Q: The target is a DUF4259 domain-containing protein from Clostridiaceae, possibly just one domain of it: MGIWGIDIFEDDLALDIKDMFEELVESGESIESAVSIVLEDFEESLEDFDEGATVVLALCELAAEKGNITEDLKSELSRLSSNNEYWNYLREESEALYEARRGLLNKLIKRI

The starting binder is a nanobody, numbered sequentially along its chain: QVQLVESGGGLVQAGGSLRLACIASGRTSIILSMAWFRQAPGKEREFVAAITLRKGNTYYGESVKGRFTISRDNAKNTVYLQMNRLKPEDTAVYFCAAAYGVRERSLREKNMKFWGQGTQVTVSS

Predicted starting complex, target first:
């Protein structure tokens, strides 16, 4: 058992999101449209106490790589930032994962 | 908005063949895979086959593997289902469906975003 680099995309849910987002953009959809489609398709995971953070962080990182974090994502990122129950839970489960995800959140917040 | 229109259903003798087609129209850039499902009277809708539109990866339900072939013609926005060695138990309404993604999660019935009206296939003994 070891904690390897806790990249957001070392997760099956995040990889599903990445594959969908990247293929939508490649097929000609705007960033805003691709984000909207992914959020709709992953609505159940977005609303899940644990999985919701993965959806928000992964999609924000993908959108930011393309140049901007959309308004829908800014709202979700703010909600995640304020979700103290989730962050307390994550820290109890893994300090390393907590630090990685909190660091990613802080990076993304500075861009909005 | 995407519209899917099936064609090619009908009556056929057991052991025969049919070829279904599904034509997609509208905002087709948002669909990345297409699939066939079927529903016999009184039964739940069951997965038949799926294909990813860019890479052409295919997937089959166990009951049709080896007998049915799914293919695509992207120039026509059309997906085909070639059904060979048909059995009476293949009798059903066949529905075309489309999804936003290409991974197994996206190919589940609950994650299909657009559906056709269905075409009846009847296999007589």
């Amino acid at each position: 058992m070891g904690i390897w680099g806790i990249d957001i995309f070392e997760d099956d849910l995040a990889l599903d999101i990445k594959d969908m987002f990247e293929e939508l953009v490649e097929s000609g959809e705007s960033i805003e449209s691709a984000v909207s489609i992914v959020l709709e398709d992953f609505e159940e995971s977005l609303e899940d106490f644990d999985e919701g953070a993965t959806v928000v962080l992964a999609l924000c990182e993908l959108a930011a790589e393309k140049g901007n974090i959309t308004e829908d994502l800014k709202s979700e990122l703010s909600r995640l930032s304020s979700n103290n129950e989730y962050w307390n839970y994550l820290r109890e489960e893994s300090e390393a994962l907590y630090e990685a995800r909190r660091g990613l959140l802080n990076k993304l917040i500075k861009r909005i | 908005q995407v519209q899917l229109v099936e064609s090619g259903g009908g009556l056929v003798q057991a052991g025969g063949s049919l070829r279904l087609a599904c034509i997609a129209s509208g905002r087709t850039s948002i669909i990345l895979s297409m699939a066939w499902f079927r529903q016999a009277p009184g039964k739940e809708r069951e997965f038949v086959a799926a294909i990813t539109l860019r890479k052409g990866n295919t997937y089959y339900g166990e009951s049709v593997k080896g007998r049915f072939t799914i293919s695509r013609d992207n120039a026509k926005n059309t997906v085909y289902l070639q059904m060979n060695r048909l059995k009476p138990e293949d009798t059903a309404v066949y529905f075309c469906a489309a999804a936003y993604g290409v991974r197994e999660r996206s190919l589940r019935e609950k994650n299909m975003k657009f559906w056709g009206q269905g075409t009846q296939v009847t296999v007589s003994s």

Where do they meet?

A: On a largely helical, acidic face of the target. Its D16, D19, E23, E26, E29, D41 and E44 lie alongside the nonpolar M20, L24, I37 and F42, and all three of the binder's CDR loops reach this site. Every structure and outcome here is computed, and no binder has been made or measured.

Q: Could you tell me whether L32D improves the binder's affinity?

A: No, predicted affinity drops. In CDR1, L32 packs against the target's E23 and L24, and with aspartate no reliable pose emerges. The substitution probably costs a nonpolar contact while putting a negative charge next to E23.

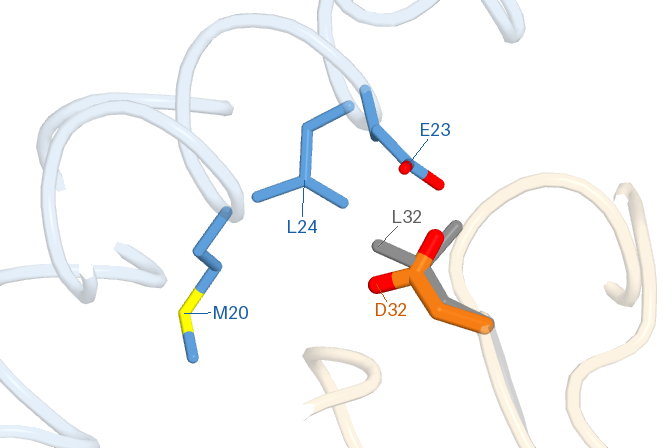
L32D overlaid on the earlier pose near the target's M20, E23 and L24, with the old side chain gray, the new one orange and target residues blue. These views use one predicted model apiece and draw its polar contacts as dashes; only those that persist from model to model count as bonds in the text.

Q: What would you expect R27T to do to binding?

A: Probably weaken it. The binder's R27, in CDR1, forms a salt bridge with the target's E29 and a hydrogen bond to S33. Threonine is short and uncharged, so it is unlikely to replace them, and the modelled complex becomes uncertain.

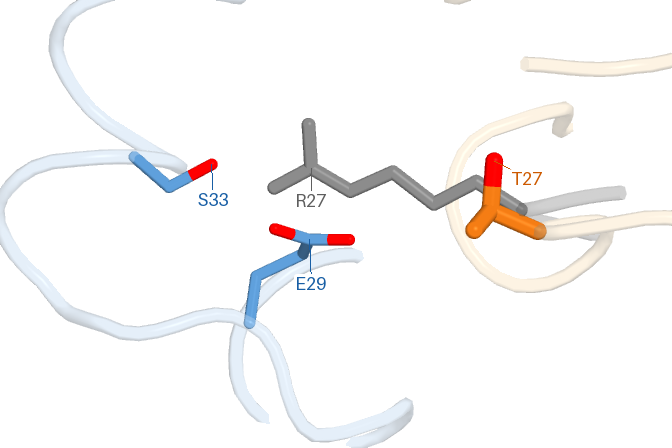
R27T beside the target's E29 and S33.

Q: Does Y100H improve binding?

A: Yes, the predicted gain is large, and this becomes the working design. In CDR3, histidine packs on the target's M20, I37 and D41, just as tyrosine does, while the binder's S29 gains packing against E29. The smaller ring may fit better, but such similar contacts don't explain the size of the gain.

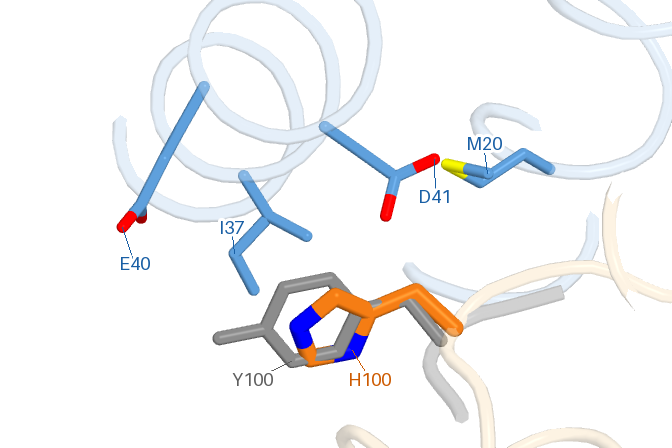
Y100H among the target's M20, I37, E40 and D41.

Q: Rate R27N: helps, hurts, or neutral?

A: It hurts badly in the prediction, and the binder has no convincing placement. Asparagine can form hydrogen bonds, but like threonine it lacks the reach and charge that arginine presumably needs to engage the target's E29 and S33 together.

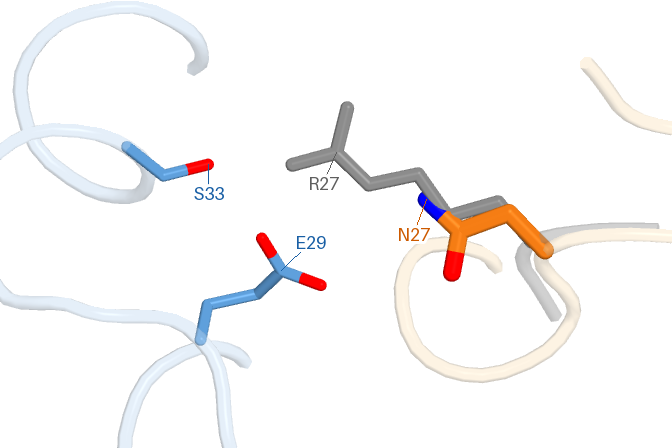
R27N near the target's E29 and S33.

Q: Can you say whether V102R improves affinity?

A: No, computed affinity falls sharply. V102 in CDR3 rests against the target's E23, and the arginine variant yields no trustworthy pose. A positive charge looks attractive on an acidic surface, but this position may be too tight for so long a side chain.

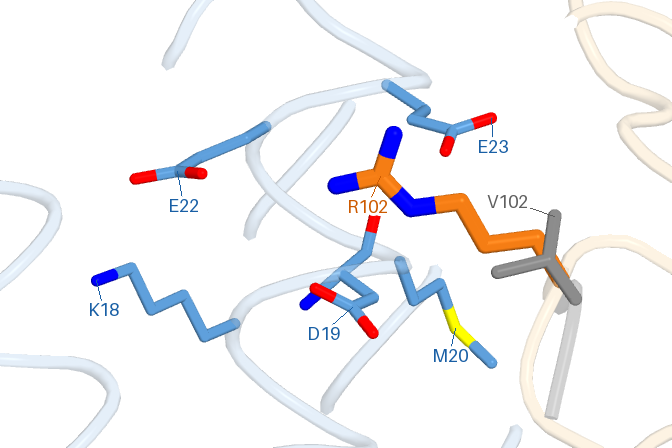
V102R overlaid on the earlier pose near the target's D19, M20 and E23.

Q: What should S29K do to the strength of binding?

A: Probably weaken it greatly. The binder's S29, in CDR1, makes a backbone hydrogen bond to the target's S27 and another hydrogen bond to E29, and packs against both. With lysine the pose is unresolved, suggesting that a small hydroxyl side chain suits this close approach better than a long cation.

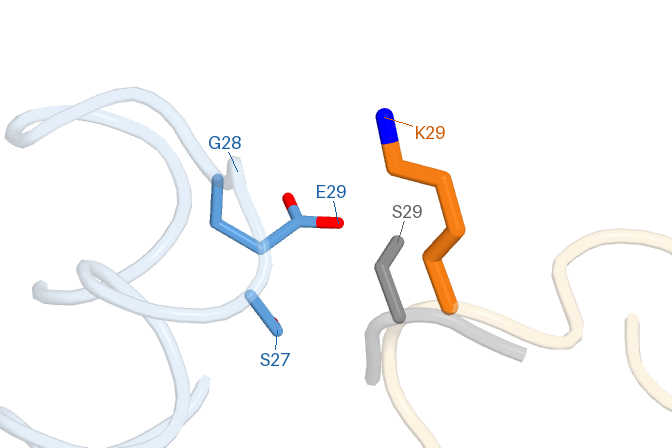
S29K next to the target's S27, G28 and E29.

Q: Is R54S an improvement?

A: No, it is predicted to be roughly neutral, so the working design keeps its arginine. In CDR2, R54 packs on the target's E23 and forms a salt bridge with E26, whereas serine only grazes E23. That salt bridge apparently adds little overall.

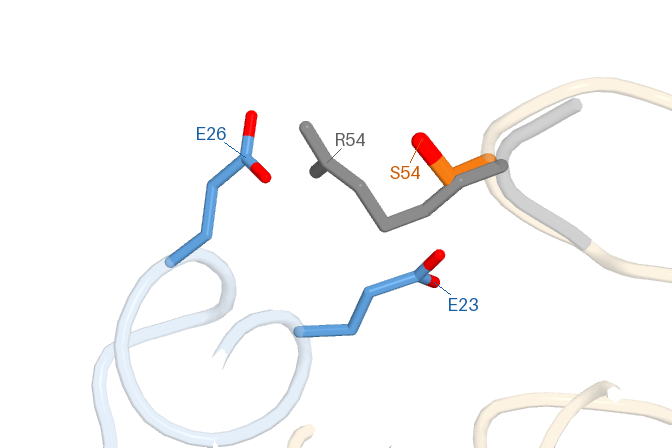
R54S with the target's E23 and E26.

Q: Does G101S help, hurt, or make no difference?

A: It hurts the predicted binding severely. G101 in CDR3 just brushes the target's M20, yet adding serine's small side chain leaves no dependable pose. There may be no room for it, or the loop may need a backbone shape that glycine adopts most easily.

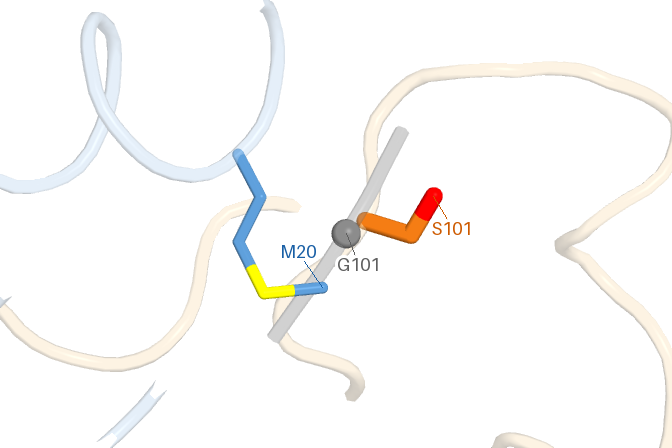
G101S beside the target's M20.

Q: Could you tell me whether I30L raises affinity?

A: No, modelled affinity drops. Both residues pack on the target's E29 and I37 from CDR1, but with leucine the binder's K113 loses its packing against D41. Moving the side chain's branch point may shift the fit slightly, though the local contacts show no clear cause.

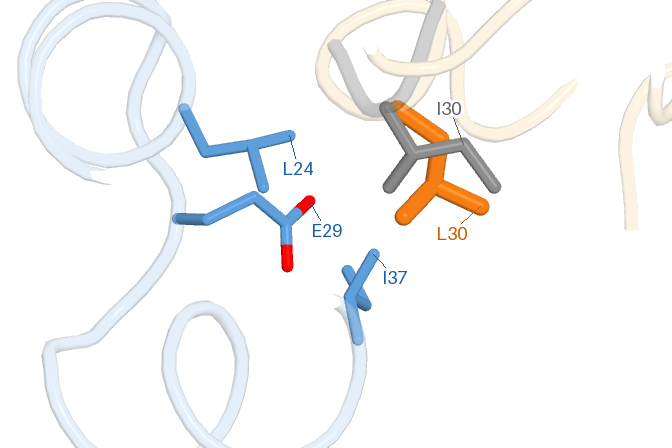
I30L near the target's L24, E29 and I37.

Q: What do you expect from L32V?

A: Probably weaker binding. Valine still packs on the target's E23 and L24, and the binder's H100 gains a hydrogen bond to D41. However, the binder loses S29's packing on S27, R54's salt bridge with E26 and R105's packing on F42. The shorter side chain seems to change how the whole binder sits.

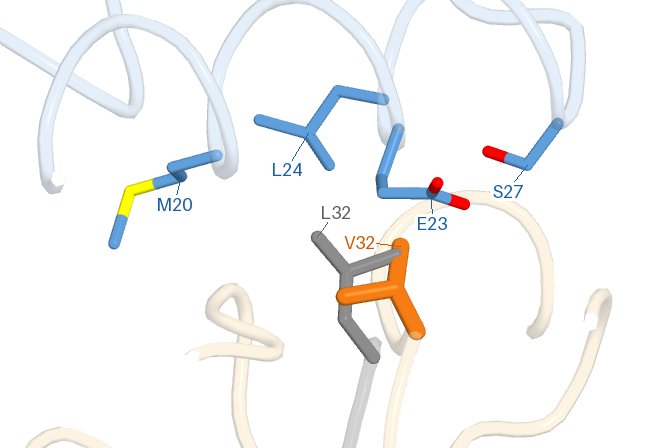
L32V among the target's M20, E23, L24 and S27.

Q: Does H100M improve binding?

A: No, the prediction is far worse. Histidine lies against the target's M20, I37 and D41, while methionine gives no credible arrangement. Since tyrosine also makes those contacts, this spot may prefer a flat ring to a flexible nonpolar chain.

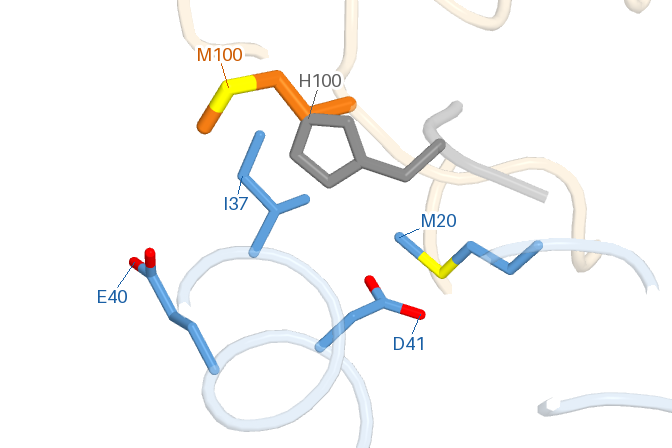
H100M with the target's M20, I37, E40 and D41.

Q: How would you rate R54I?

A: It helps in the prediction, and joins Y100H in the working design. Isoleucine gives up the salt bridge with the target's E26 and packs against both E23 and E26. Glutamate has a nonpolar stretch behind its charged tip, and covering it may be why isoleucine gains where the smaller serine only breaks even.

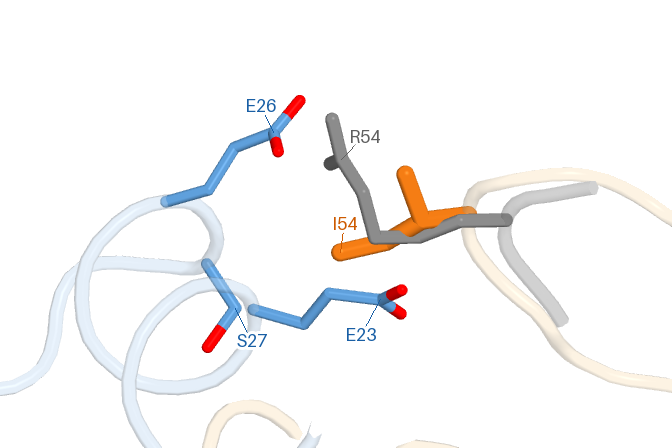
R54I against the target's E23, E26 and S27.

Q: Can you tell me whether V102P improves affinity?

A: Yes, predicted affinity improves, and the working design takes on this substitution too. Valine packs only on the target's E23, whereas proline reaches D19, M20 and E23. Its compact ring appears to nestle against the helix where arginine may not fit, and it could also stiffen CDR3.

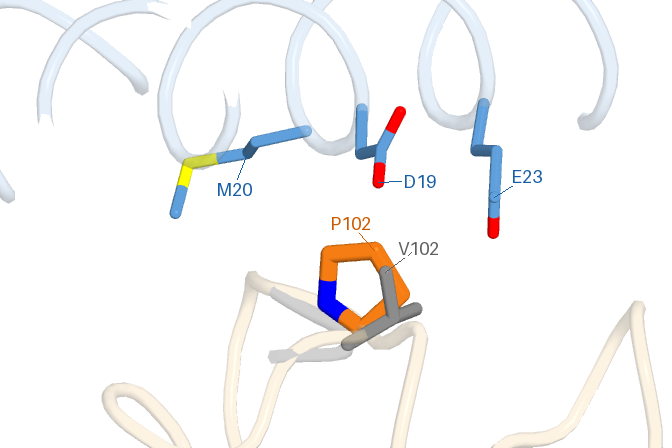
V102P against the target's D19, M20 and E23.

Q: What is G101D likely to do to binding?

A: Probably weaken it a great deal. Glycine's light touch on the target's M20 gives way to an uncertain pose. Aspartate adds bulk where even serine is poorly tolerated, and brings negative charge toward an acidic face.

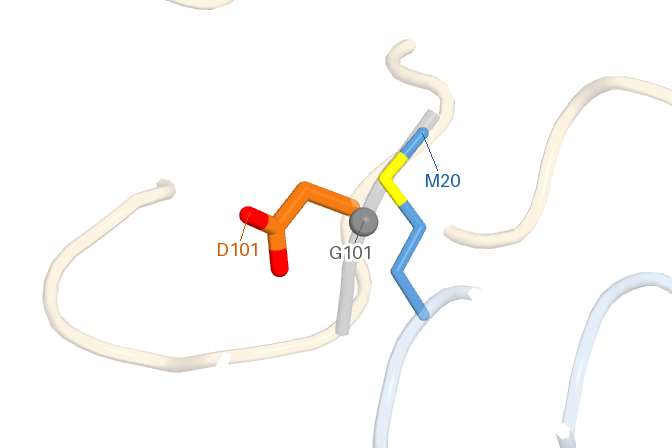
G101D near the target's M20.

Q: Does G101E improve binding?

A: No, computed binding is much worse, with no settled placement. Glutamate's extra reach offers no remedy beside the target's M20. Because neutral serine also fares badly, the likely common cause is the loss of glycine's small size or backbone freedom.

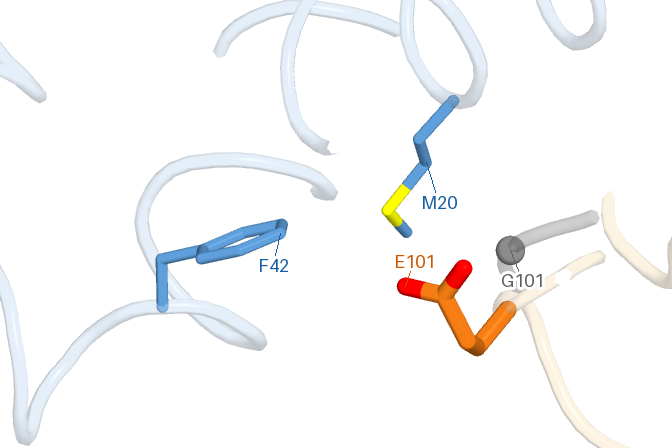
G101E with the target's M20 and F42.

Q: Rate S29N: helps, hurts, or neutral?

A: It hurts substantially in the model. Asparagine keeps the hydrogen bonds to the target's S27 and E29 and the packing on E29, but no longer packs on S27. In CDR2, I54 loses its packing on E26, and K55 loses the salt bridge it makes with E23 in the working design. Even modest extra bulk may nudge the binder out of position.

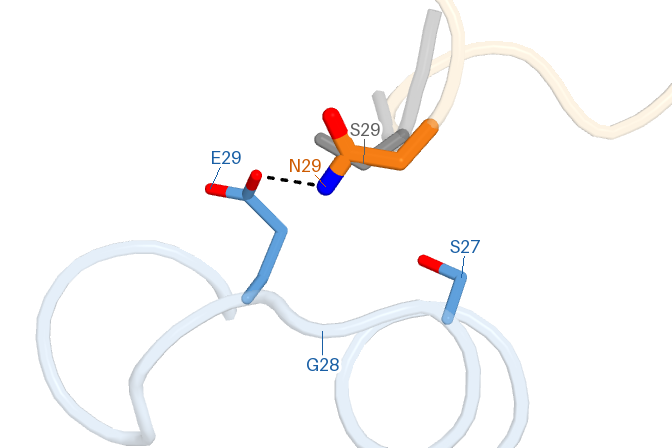
S29N beside the target's S27, G28 and E29.

Q: Could you say whether L32D improves affinity in the current working design?

A: No, predicted affinity drops steeply. L32 now packs on the target's M20 as well as E23 and L24, and aspartate again leaves the pose in doubt. A carboxylate seems ill suited to this partly nonpolar patch in either background.

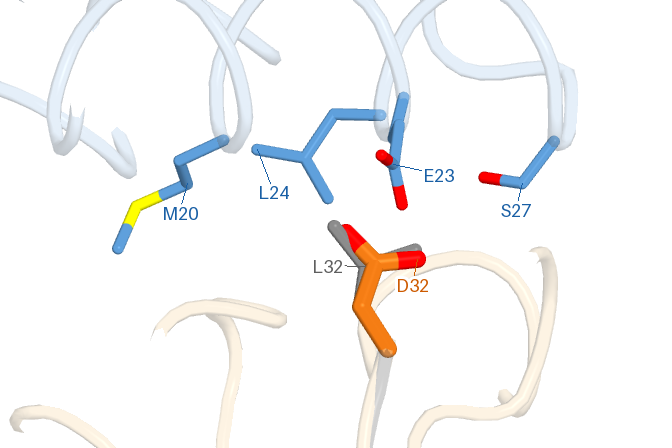
L32D overlaid on the earlier pose near the target's M20, E23, L24 and S27.

Q: What would you expect of R105K?

A: Probably weaker binding. In CDR3, R105 packs on the target's D16 and F42, forms a salt bridge with D41 and hydrogen-bonds to its backbone. Lysine merely skims E44. The binder's R103 picks up both bonds to D41 and K55 switches from E23 to D19, while I54 loses its packing on E26 and H100 on M20. Arginine's broad, flat tip evidently supplies something that charge alone does not.

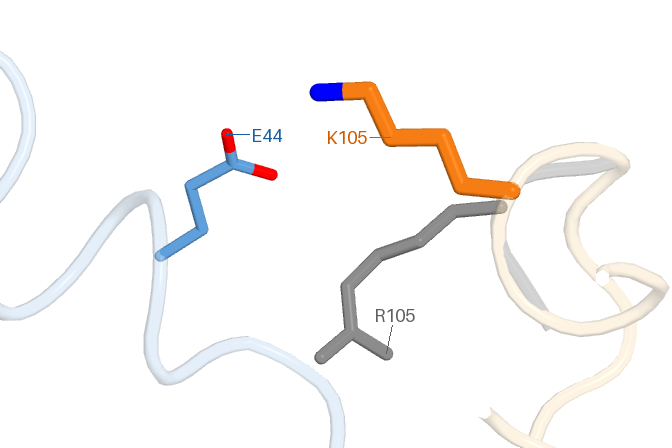
R105K near the target's E44, with the old binder overlaid on the new pose.

Q: Which design comes out best overall?

A: The one carrying R54I+Y100H+V102P, which has a confidently modelled interface and is predicted to bind far better than the start: QVQLVESGGGLVQAGGSLRLACIASGRTSIILSMAWFRQAPGKEREFVAAITLIKGNTYYGESVKGRFTISRDNAKNTVYLQMNRLKPEDTAVYFCAAAHGPRERSLREKNMKFWGQGTQVTVSS

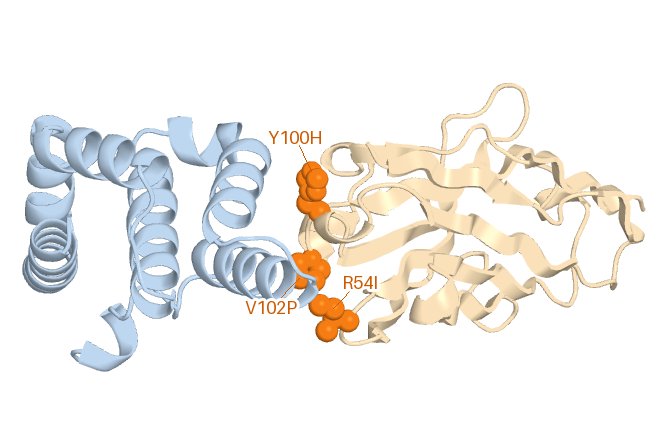
The whole final complex, with the target pale blue, the binder pale orange and the side chains that differ from the start as orange spheres.

Q: What does this target want from a binder?

A: The predictions favor closely fitted side chains over the nonpolar patch. On the binder, that means leucine at 32 against the target's M20, E23 and L24, isoleucine at 30 against I37, and histidine at 100 against M20 and I37. Proline at 102 and isoleucine at 54 suit the helix bearing D19, E23 and E26, despite its charge. Positions 29 and 101 do best staying small, as serine and glycine.

Around that core, the predictions favor arginine at 27 for the target's E29 and S33, and at 105 for D41 and F42. The binder's R103 pairs with D16 and D19, K55 with E23, and K113 with D41, though no variant probes those three directly.

The things to avoid are acidic residues at 32 or 101, extra bulk at 29 or 101, and a long side chain at 102. Even conservative swaps at 30, 32 and 105 are predicted to cost affinity, and positive charge appears useful on this acidic target only where the side chain also fits.